The target is uS8c, a protein of the small subunit of the chloroplast ribosome. The site of interest is a stretch of helix and the strands beside it, and the binder is a nanobody. All structures and binding outcomes here come from computer prediction, and none has been measured.

Target sequence: MVTDNIADMLTRIRNANMVKHEIVEIPGTKMSKAIAEILKEEGFIENFETYTENSNQYLLLSLKYEGQSRERIINKIERVSKPGLRVYANSKTLPLVLNGLGIAIISTSKGVMTNRKAKSLGIGGEVLCYIW

Starting nanobody: QVQLVESGGGSAQPGGSLRLSCAVSGSISILDRLGWFRQAPGKQRELVARIYASDGSTNYADSVKGRFTISRDNGWNTVYLQSNSLKPEDSAVYYCNVVEWIPEYGFNAFYWGQGTQVTVSS

Co-folded model of the target and the binder:
Amino acid sequence: MVTDNIADMLTRIRNANMVKHEIVEIPGTKMSKAIAEILKEEGFIENFETYTENSNQYLLLSLKYEGQSRERIINKIERVSKPGLRVYANSKTLPLVLNGLGIAIISTSKGVMTNRKAKSLGIGGEVLCYIW
Amino acid sequence: QVQLVESGGGSAQPGGSLRLSCAVSGSISILDRLGWFRQAPGKQRELVARIYASDGSTNYADSVKGRFTISRDNGWNTVYLQSNSLKPEDSAVYYCNVVEWIPEYGFNAFYWGQGTQVTVSS
Repeated sequence: MVTDNIADMLTRIRNANMVKHEIVEIPGTKMSKAIAEILKEEGFIENFETYTENSNQYLLLSLKYEGQSRERIINKIERVSKPGLRVYANSKTLPLVLNGLGIAIISTSKGVMTNRKAKSLGIGGEVLCYIW
Repeated sequence: QVQLVESGGGSAQPGGSLRLSCAVSGSISILDRLGWFRQAPGKQRELVARIYASDGSTNYADSVKGRFTISRDNGWNTVYLQSNSLKPEDSAVYYCNVVEWIPEYGFNAFYWGQGTQVTVSS
């Protein structure tokens, strides 16, 4: 049984990205879909789509690479808040990842969003992960 | 590394049959499952039929149960979809699918082919 579905998702993406694989399958949840949408909107993945098998939903993430050398767009994914050690930030303590070149994904009372969006709304939340 | 080439698509009349084939080549660590997806215009791609390498068990979308049969050769180099009693709503691009388990990295690698068009006249 997987006890940290966010960590599982991020590990699958990290490992597929490390070997420059094109499409990775992720178990579909409201949270994993929300994270995938942010990754797409921020340009870290090309796209994602969903499908259903045996009443379970799955995500298929199309990973993104650049140029003839196929350089990775995602350089690092770091799980921050964990079931055994939650990490929170208010609007003033929201992290700045790589001087703004990366993102933090924040779980807030108004939904899952980037650190930039959370700051613009003046709200904080649980810091789920960093990506750059 | 995994290459998938679908064939056998085309036109059929209602009630007709088509047999789709998919040649699977390349290096596969651990074959987890084979399958067929389809996508009609303006719709989400959906799983049609699955066969699991572990025990040979199969699964089908409700819309095709009793009409479609997934099978494979002994070497798992070709997967087939026998599509009987075809209906206009079966018209779609059909995609062969391979899922590979990569144990040293702990993820499933997902592959599809370019697709083959099936058109059932109304």

Residues are numbered sequentially along each chain, without an antibody numbering scheme. On the target, the helix presents Arg12, Asn15, Ala16, Met18 and Val19, and a loop adds His21. The strands supply Ile23, Val24, Glu25, Glu49 through Glu53, and Leu60, with Asn54 in an adjoining loop.

Each variant is built on the running best, initially the starting nanobody, and its mutations are carried forward only if predicted binding improves.

## Variant 1: F107Q

The binder's Phe107, in CDR3, rests against the target's Arg12, Asn15, Ala16, Val19, His21 and Val24. As a variant of the running best, F107Q is predicted to be a much weaker binder. No reliable pose emerges, probably because a flexible, polar glutamine cannot fill the space the ring occupied.

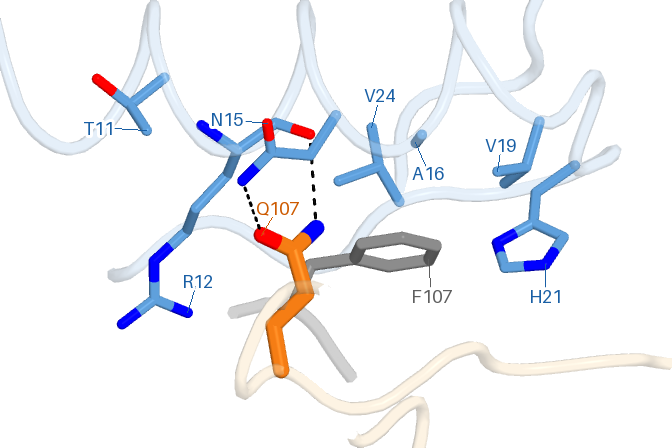
F107Q, with the old side chain in gray, the new one in orange, and target residues including Ala16, Val19 and Val24 in blue. Only one of the repeated predictions is pictured each time, with dashes for its possible hydrogen bonds; some don't hold up in repeat predictions, and the text doesn't count them.

## Variant 2: F107M

Methionine replaces the same ring between the target's helix and Val24. The F107M variant shows sharply reduced predicted binding and no dependable pose. Methionine is hydrophobic and fairly large, so this pocket seems to care about shape as well as greasiness.

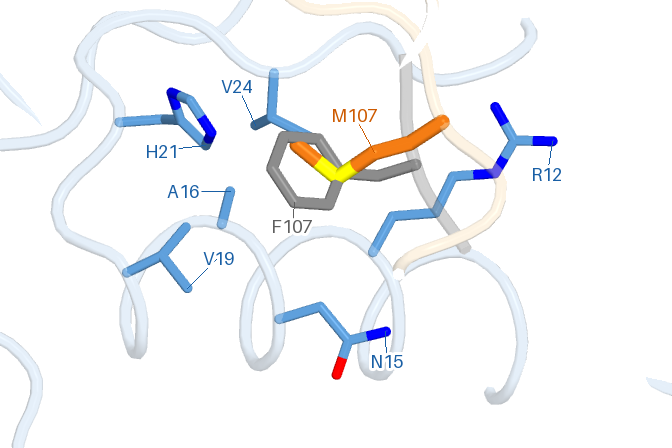
F107M beside the target's Asn15, Val19 and Val24.

## Variant 3: F107V

Valine now takes over from Phe107 next to the target's Ala16, Val19 and His21. The modelled grip of the F107V variant loosens greatly, leaving its placement uncertain. A short, branched side chain probably cannot reach across the pocket.

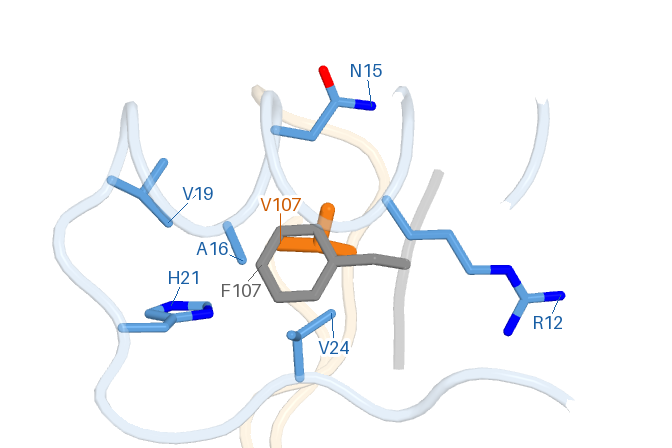
F107V near the target's Ala16, Val19 and His21.

## Variant 4: R33Y and F110N

The binder's Arg33, in CDR1, forms a salt bridge with the target's Glu25. Its Phe110, in CDR3, lies against Ile23, Glu25, Tyr51 and Leu60 and pairs backbone to backbone with Ile23. Basically, R33Y with F110N pushes predicted binding far downward, and no clear pose remains. Losing either the charge or the hydrophobic ring could be responsible.

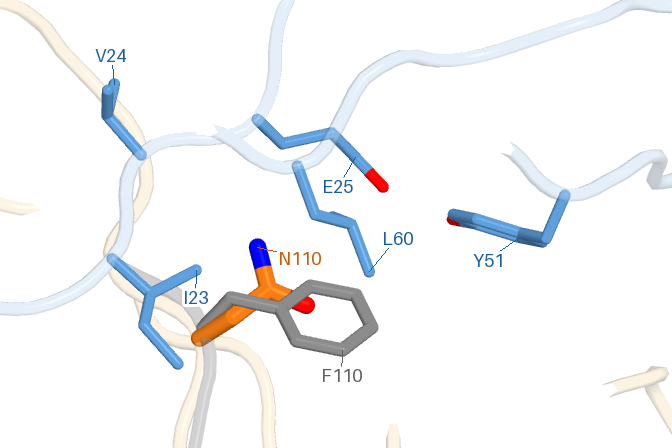
F110N, laid onto the earlier design's pose, with the target's Ile23, Tyr51 and Leu60.

## Variant 5: N108R and F110I

The binder's Asn108 only grazes the target's Ile23, Val24 and Glu25, while Phe110 covers the patch around Ile23 and Leu60. In the N108R/F110I variant, the computed interaction is greatly weakened, with no trustworthy pose. Isoleucine may cover that patch poorly, or arginine may crowd the strand.

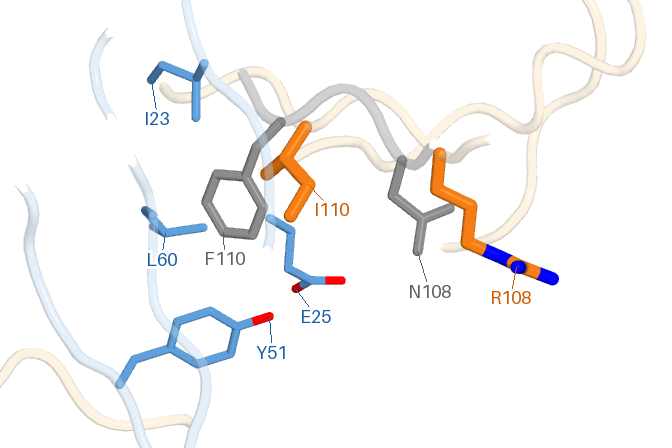
F110I and N108R near the target's Ile23, Glu25, Tyr51 and Leu60.

## Variant 6: F107H and F110L

These mutations replace both CDR3 phenylalanines, one by the target's helix and the other over Ile23 and Leu60. The double variant is predicted to be a far weaker binder than the running best, and its pose is unresolved. Histidine keeps a ring and leucine keeps hydrophobicity, but this pair alone cannot show which falls short.

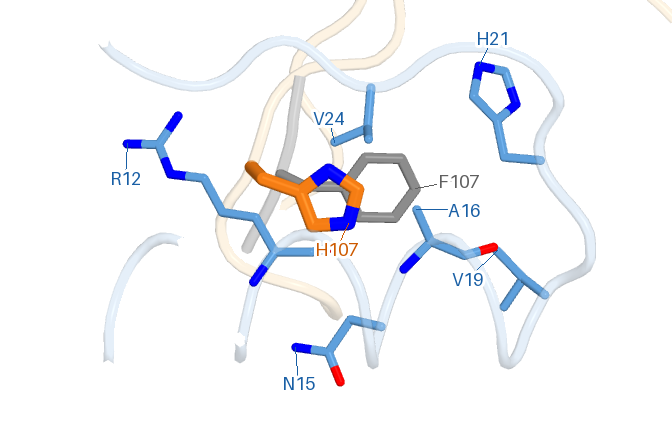
F107H, overlaid on the earlier pose, among the target's Arg12, Asn15, His21 and Val24.

## Variant 7: R50H and A109I

The binder's Arg50, in CDR2, leans on the target's Glu53 and forms a salt bridge with it. Ala109, in CDR3, touches His21. The R50H/A109I variant shows heavily reduced predicted binding and no settled pose. Histidine may be a poor partner for Glu53, or isoleucine too bulky beside His21.

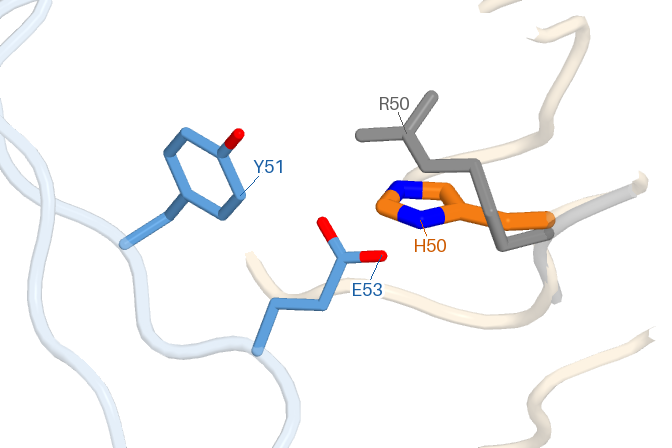
R50H, placed on the earlier pose, by the target's Tyr51 and Glu53.

## Variant 8: G106P

The binder's Gly106, in CDR3, just brushes the target's Arg12. The predicted grip of the G106P variant tightens, and it becomes the running best.

The backbone of Pro106 takes over a hydrogen bond to the target's Asn15 from the binder's Tyr105, and Phe110 gains a backbone hydrogen bond to His21. Proline restricts a backbone that glycine leaves free, so it plausibly holds the loop in a shape suited to the site.

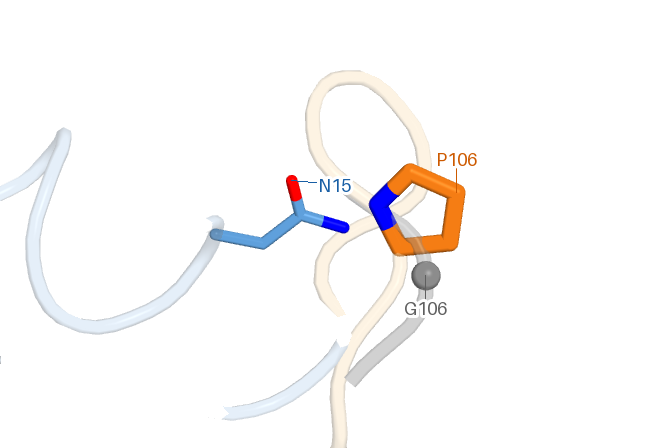
G106P next to the target's Asn15.

## Variant 9: R33K and P106N

The binder's Arg33 pairs with the target's Glu25, and the backbone of Pro106 bonds to Asn15. Basically, R33K with P106N pushes predicted binding downward.

Lys33 keeps the salt bridge and also reaches Glu53, while the binder's Tyr52 adds contacts with Glu53 and Asn54. Asn106 merely skims Arg12, however, and Tyr105 recovers its backbone bond to Asn15 but stops packing against it. Losing proline's rigidity is a plausible cause, though lysine may contribute. Extra polar contacts do not guarantee a better design.

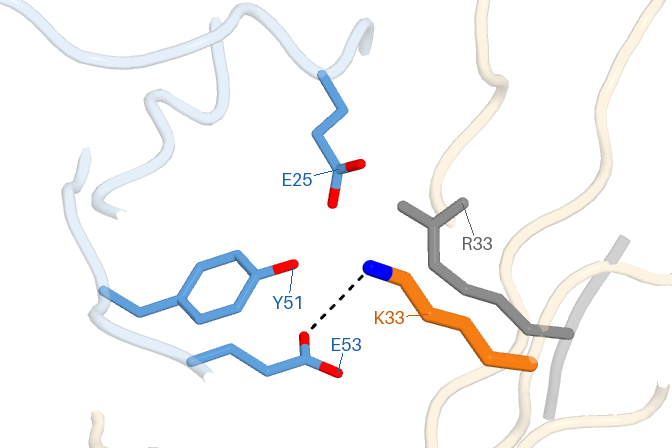
R33K with the target's Glu25, Tyr51 and Glu53.

## Variant 10: R50W and Y52D

In CDR2, Arg50 engages the target's Glu53 and hydrogen bonds to Tyr51, while the binder's Tyr52 hydrogen bonds to Glu53. In the R50W/Y52D variant, the modelled interaction is severely weakened and no credible pose is found. Aspartate may repel Glu53 just as the compensating arginine disappears, and tryptophan adds considerable bulk.

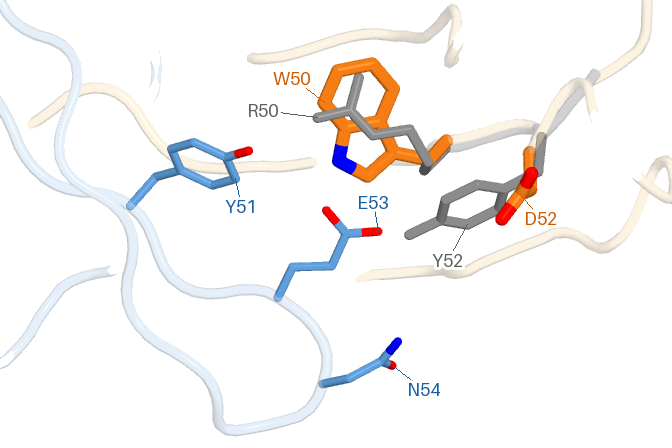
R50W and Y52D, laid onto the earlier pose, near the target's Tyr51, Glu53 and Asn54.

## Variant 11: I102Y and Y105M

In CDR3, Ile102 has no lasting contact with the target, while Tyr105 lies on the helix at Asn15, Met18 and Val19. The I102Y/Y105M variant is predicted to be a stronger binder and becomes the running best.

Met105 touches the same residues, and Tyr102 makes no steady contact, so the contacts do not explain the gain. Flexible methionine may fit the helix more closely, or tyrosine may support the loop.

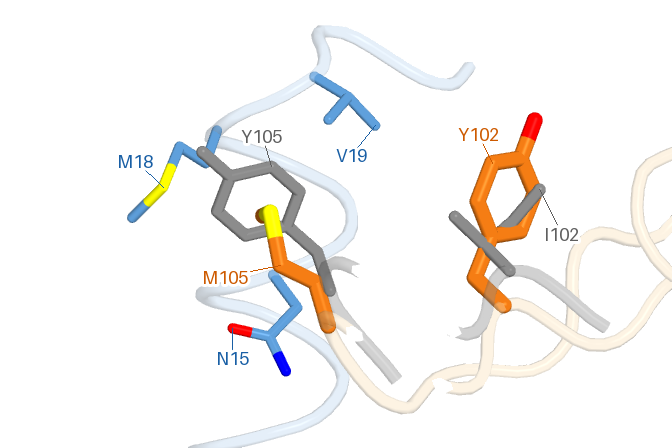
Y105M and I102Y with the target's Asn15, Met18 and Val19.

## Variant 12: I30N and M105Y

The binder's Ile30, in CDR1, has no consistent target contact, and Met105 sits against Asn15, Met18 and Val19. The I30N/M105Y variant shows greatly reduced predicted binding, without a reliable pose. Earlier designs accommodated Tyr105, so Ile30 may help shape the binder's loops, or Tyr105 may fit badly alongside Tyr102.

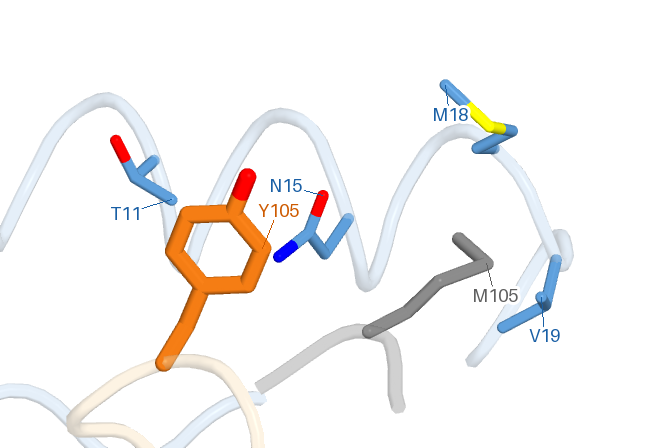
M105Y, overlaid on the earlier pose, against the target's Asn15, Met18 and Val19.

## Variant 13: R50N and F107H

The binder's Arg50 bonds to the target's Tyr51 and Glu53, and Phe107 fills the pocket between the helix, His21 and Val24. The computed grip of the R50N/F107H variant tightens, making it the running best.

His107 still packs against Arg12, Asn15, Ala16 and Val24, gives up Val19, and hydrogen bonds to His21. Asn50 trades the salt bridge for a hydrogen bond to Glu53. The binder's Asn59 also engages Glu53, and Arg33 bonds to Tyr51. Meanwhile, Asn108 loses a hydrogen bond to Arg12, and Phe110 comes away from Glu25 and Tyr51.

Histidine seems to offer a flat ring with a useful polar edge, and the smaller asparagine may let its neighbours approach Glu53. Neither can take sole credit. The result does suggest that variant 6 suffered from F110L, although the background has since changed.

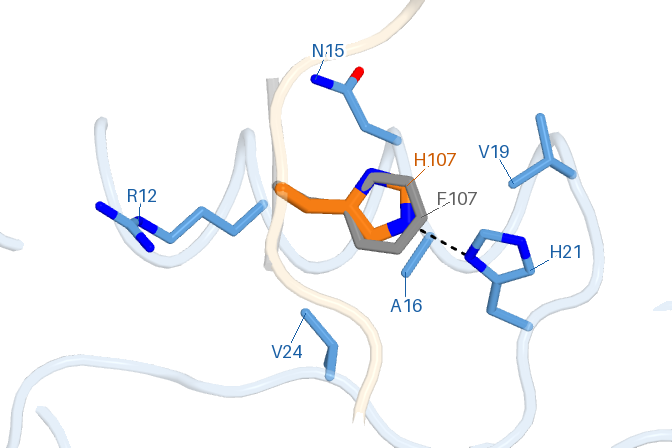
F107H among the target's Arg12, Asn15, Ala16, His21 and Val24.

## Variant 14: H107K and A109S

The binder's His107 occupies the pocket and bonds to the target's His21, which Ala109 also touches. Basically, H107K with A109S pushes predicted binding steeply downward, leaving no convincing pose. Lysine lacks a ring and brings positive charge near Arg12, a likely problem, though serine's part is unknown.

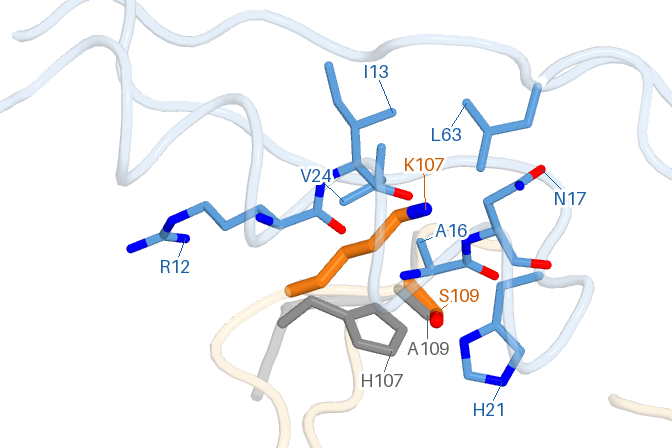
H107K and A109S, placed on the earlier pose, near the target's Arg12, Ala16, His21 and Val24.

## Variant 15: N108Y and Y111P

The binder's Asn108 now pairs backbone to backbone with the target's Glu25, while Tyr111 lightly touches His21. In the N108Y/Y111P variant, the predicted interaction is drastically weakened and the pose is indeterminate. Proline cannot donate a backbone hydrogen bond and may distort the segment running along the target's strand. Tyrosine may also be too large at 108.

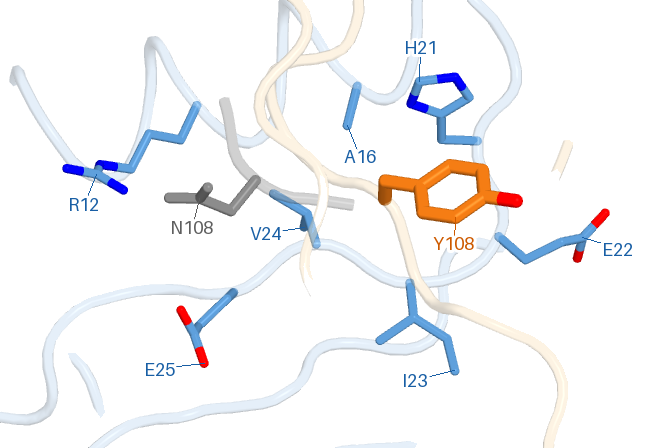
N108Y, laid onto the earlier pose, by the target's Ile23, Val24 and Glu25.

## Variant 16: F110R and Y111R

The binder's Phe110 pairs with the backbone of the target's Ile23 and covers Ile23 and Leu60. Tyr111 only grazes His21. The F110R/Y111R variant is expected to be a much weaker binder, with no dependable pose. A charge on that hydrophobic patch is probably costly, although Arg111 may share the blame.

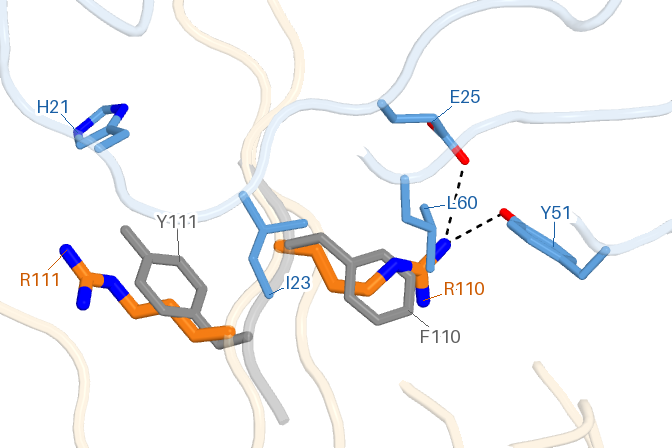
F110R and Y111R near the target's His21, Ile23 and Leu60.

## Variant 17: R33N and N59R

The binder's Arg33 holds the target's Glu25 and Tyr51. Asn59, in CDR2, rests on Glu53 and hydrogen bonds to it and to Asn54. The R33N/N59R variant shows far lower predicted binding and no clear pose. Asparagine cannot keep the salt bridge, and arginine may be too long for position 59 despite the nearby acid.

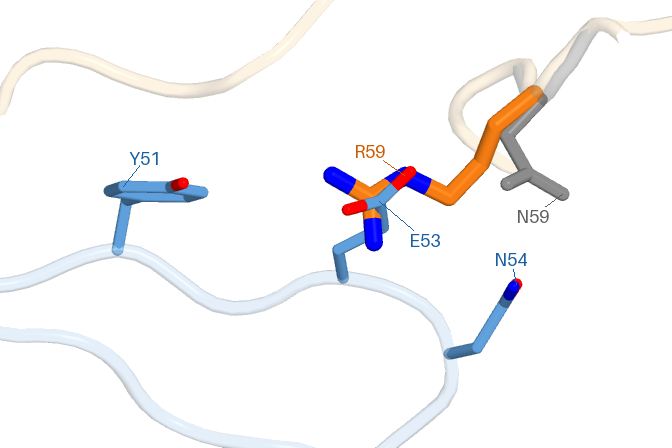
N59R, overlaid on the earlier pose, with the target's Tyr51, Glu53 and Asn54.

## Variant 18: Y52G

The binder's Tyr52 both lies against the target's Glu53 and hydrogen bonds to it. The modelled grip of the Y52G variant loosens markedly, and no reliable pose survives. This single mutation shows that the position matters, presumably because glycine removes the side chain's contacts and makes CDR2 more flexible.

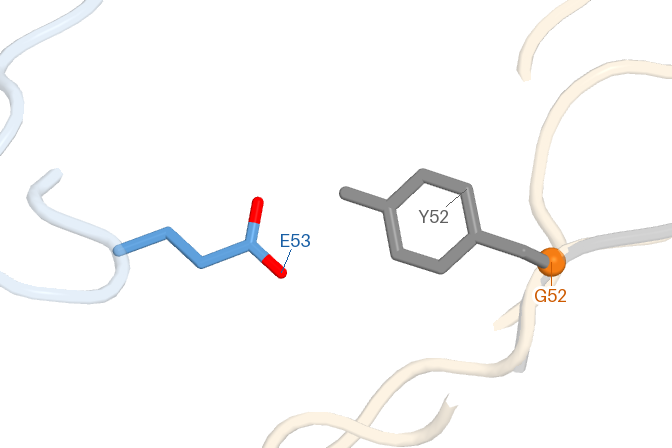
Y52G, placed on the earlier pose, beside the target's Glu53.

## What the predictions favor

The best design overall is variant 13, which carries R50N, I102Y, Y105M, G106P and F107H. It is predicted to bind far better than the starting nanobody, with a confidently modelled interface in which Tyr102 now rests on the target's Val19 and His21.

Final nanobody: QVQLVESGGGSAQPGGSLRLSCAVSGSISILDRLGWFRQAPGKQRELVANIYASDGSTNYADSVKGRFTISRDNGWNTVYLQSNSLKPEDSAVYYCNVVEWYPEMPHNAFYWGQGTQVTVSS

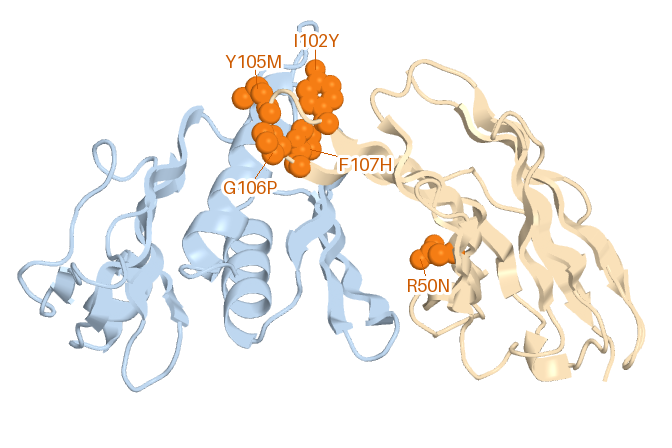
The final complex, with the target in pale blue, the binder in pale orange, and side chains that differ from the start as orange spheres.

Along the target's helix, the predictions favor a flat ring at binder position 107, either phenylalanine or histidine, and a rigid proline at 106. Methionine at 105 does well in combination with tyrosine at 102. Along the strand, they favor backbone pairing from Asn108 and Phe110, a small alanine at 109, and the Phe110 ring over the target's Ile23 and Leu60. Every replacement at 110 fares badly, though each comes with another mutation.

The target's acidic residues appear to want well-placed partners: Arg33 for Glu25, and the neutral hydrogen bonders Asn50, Tyr52 and Asn59 for Glu53. The binder's framework completes the interface, with Arg45 on Glu49, Phe37 and Leu47 on Tyr51, and Trp112 on Leu60, though none of these is varied.

The clearest things to avoid are side chains without a ring at 107 and stripping away the side chain at 52. Paired mutations also argue, less directly, against losing the positive charge at 33, placing an acid beside Glu53, and putting charge or proline at 110 or 111.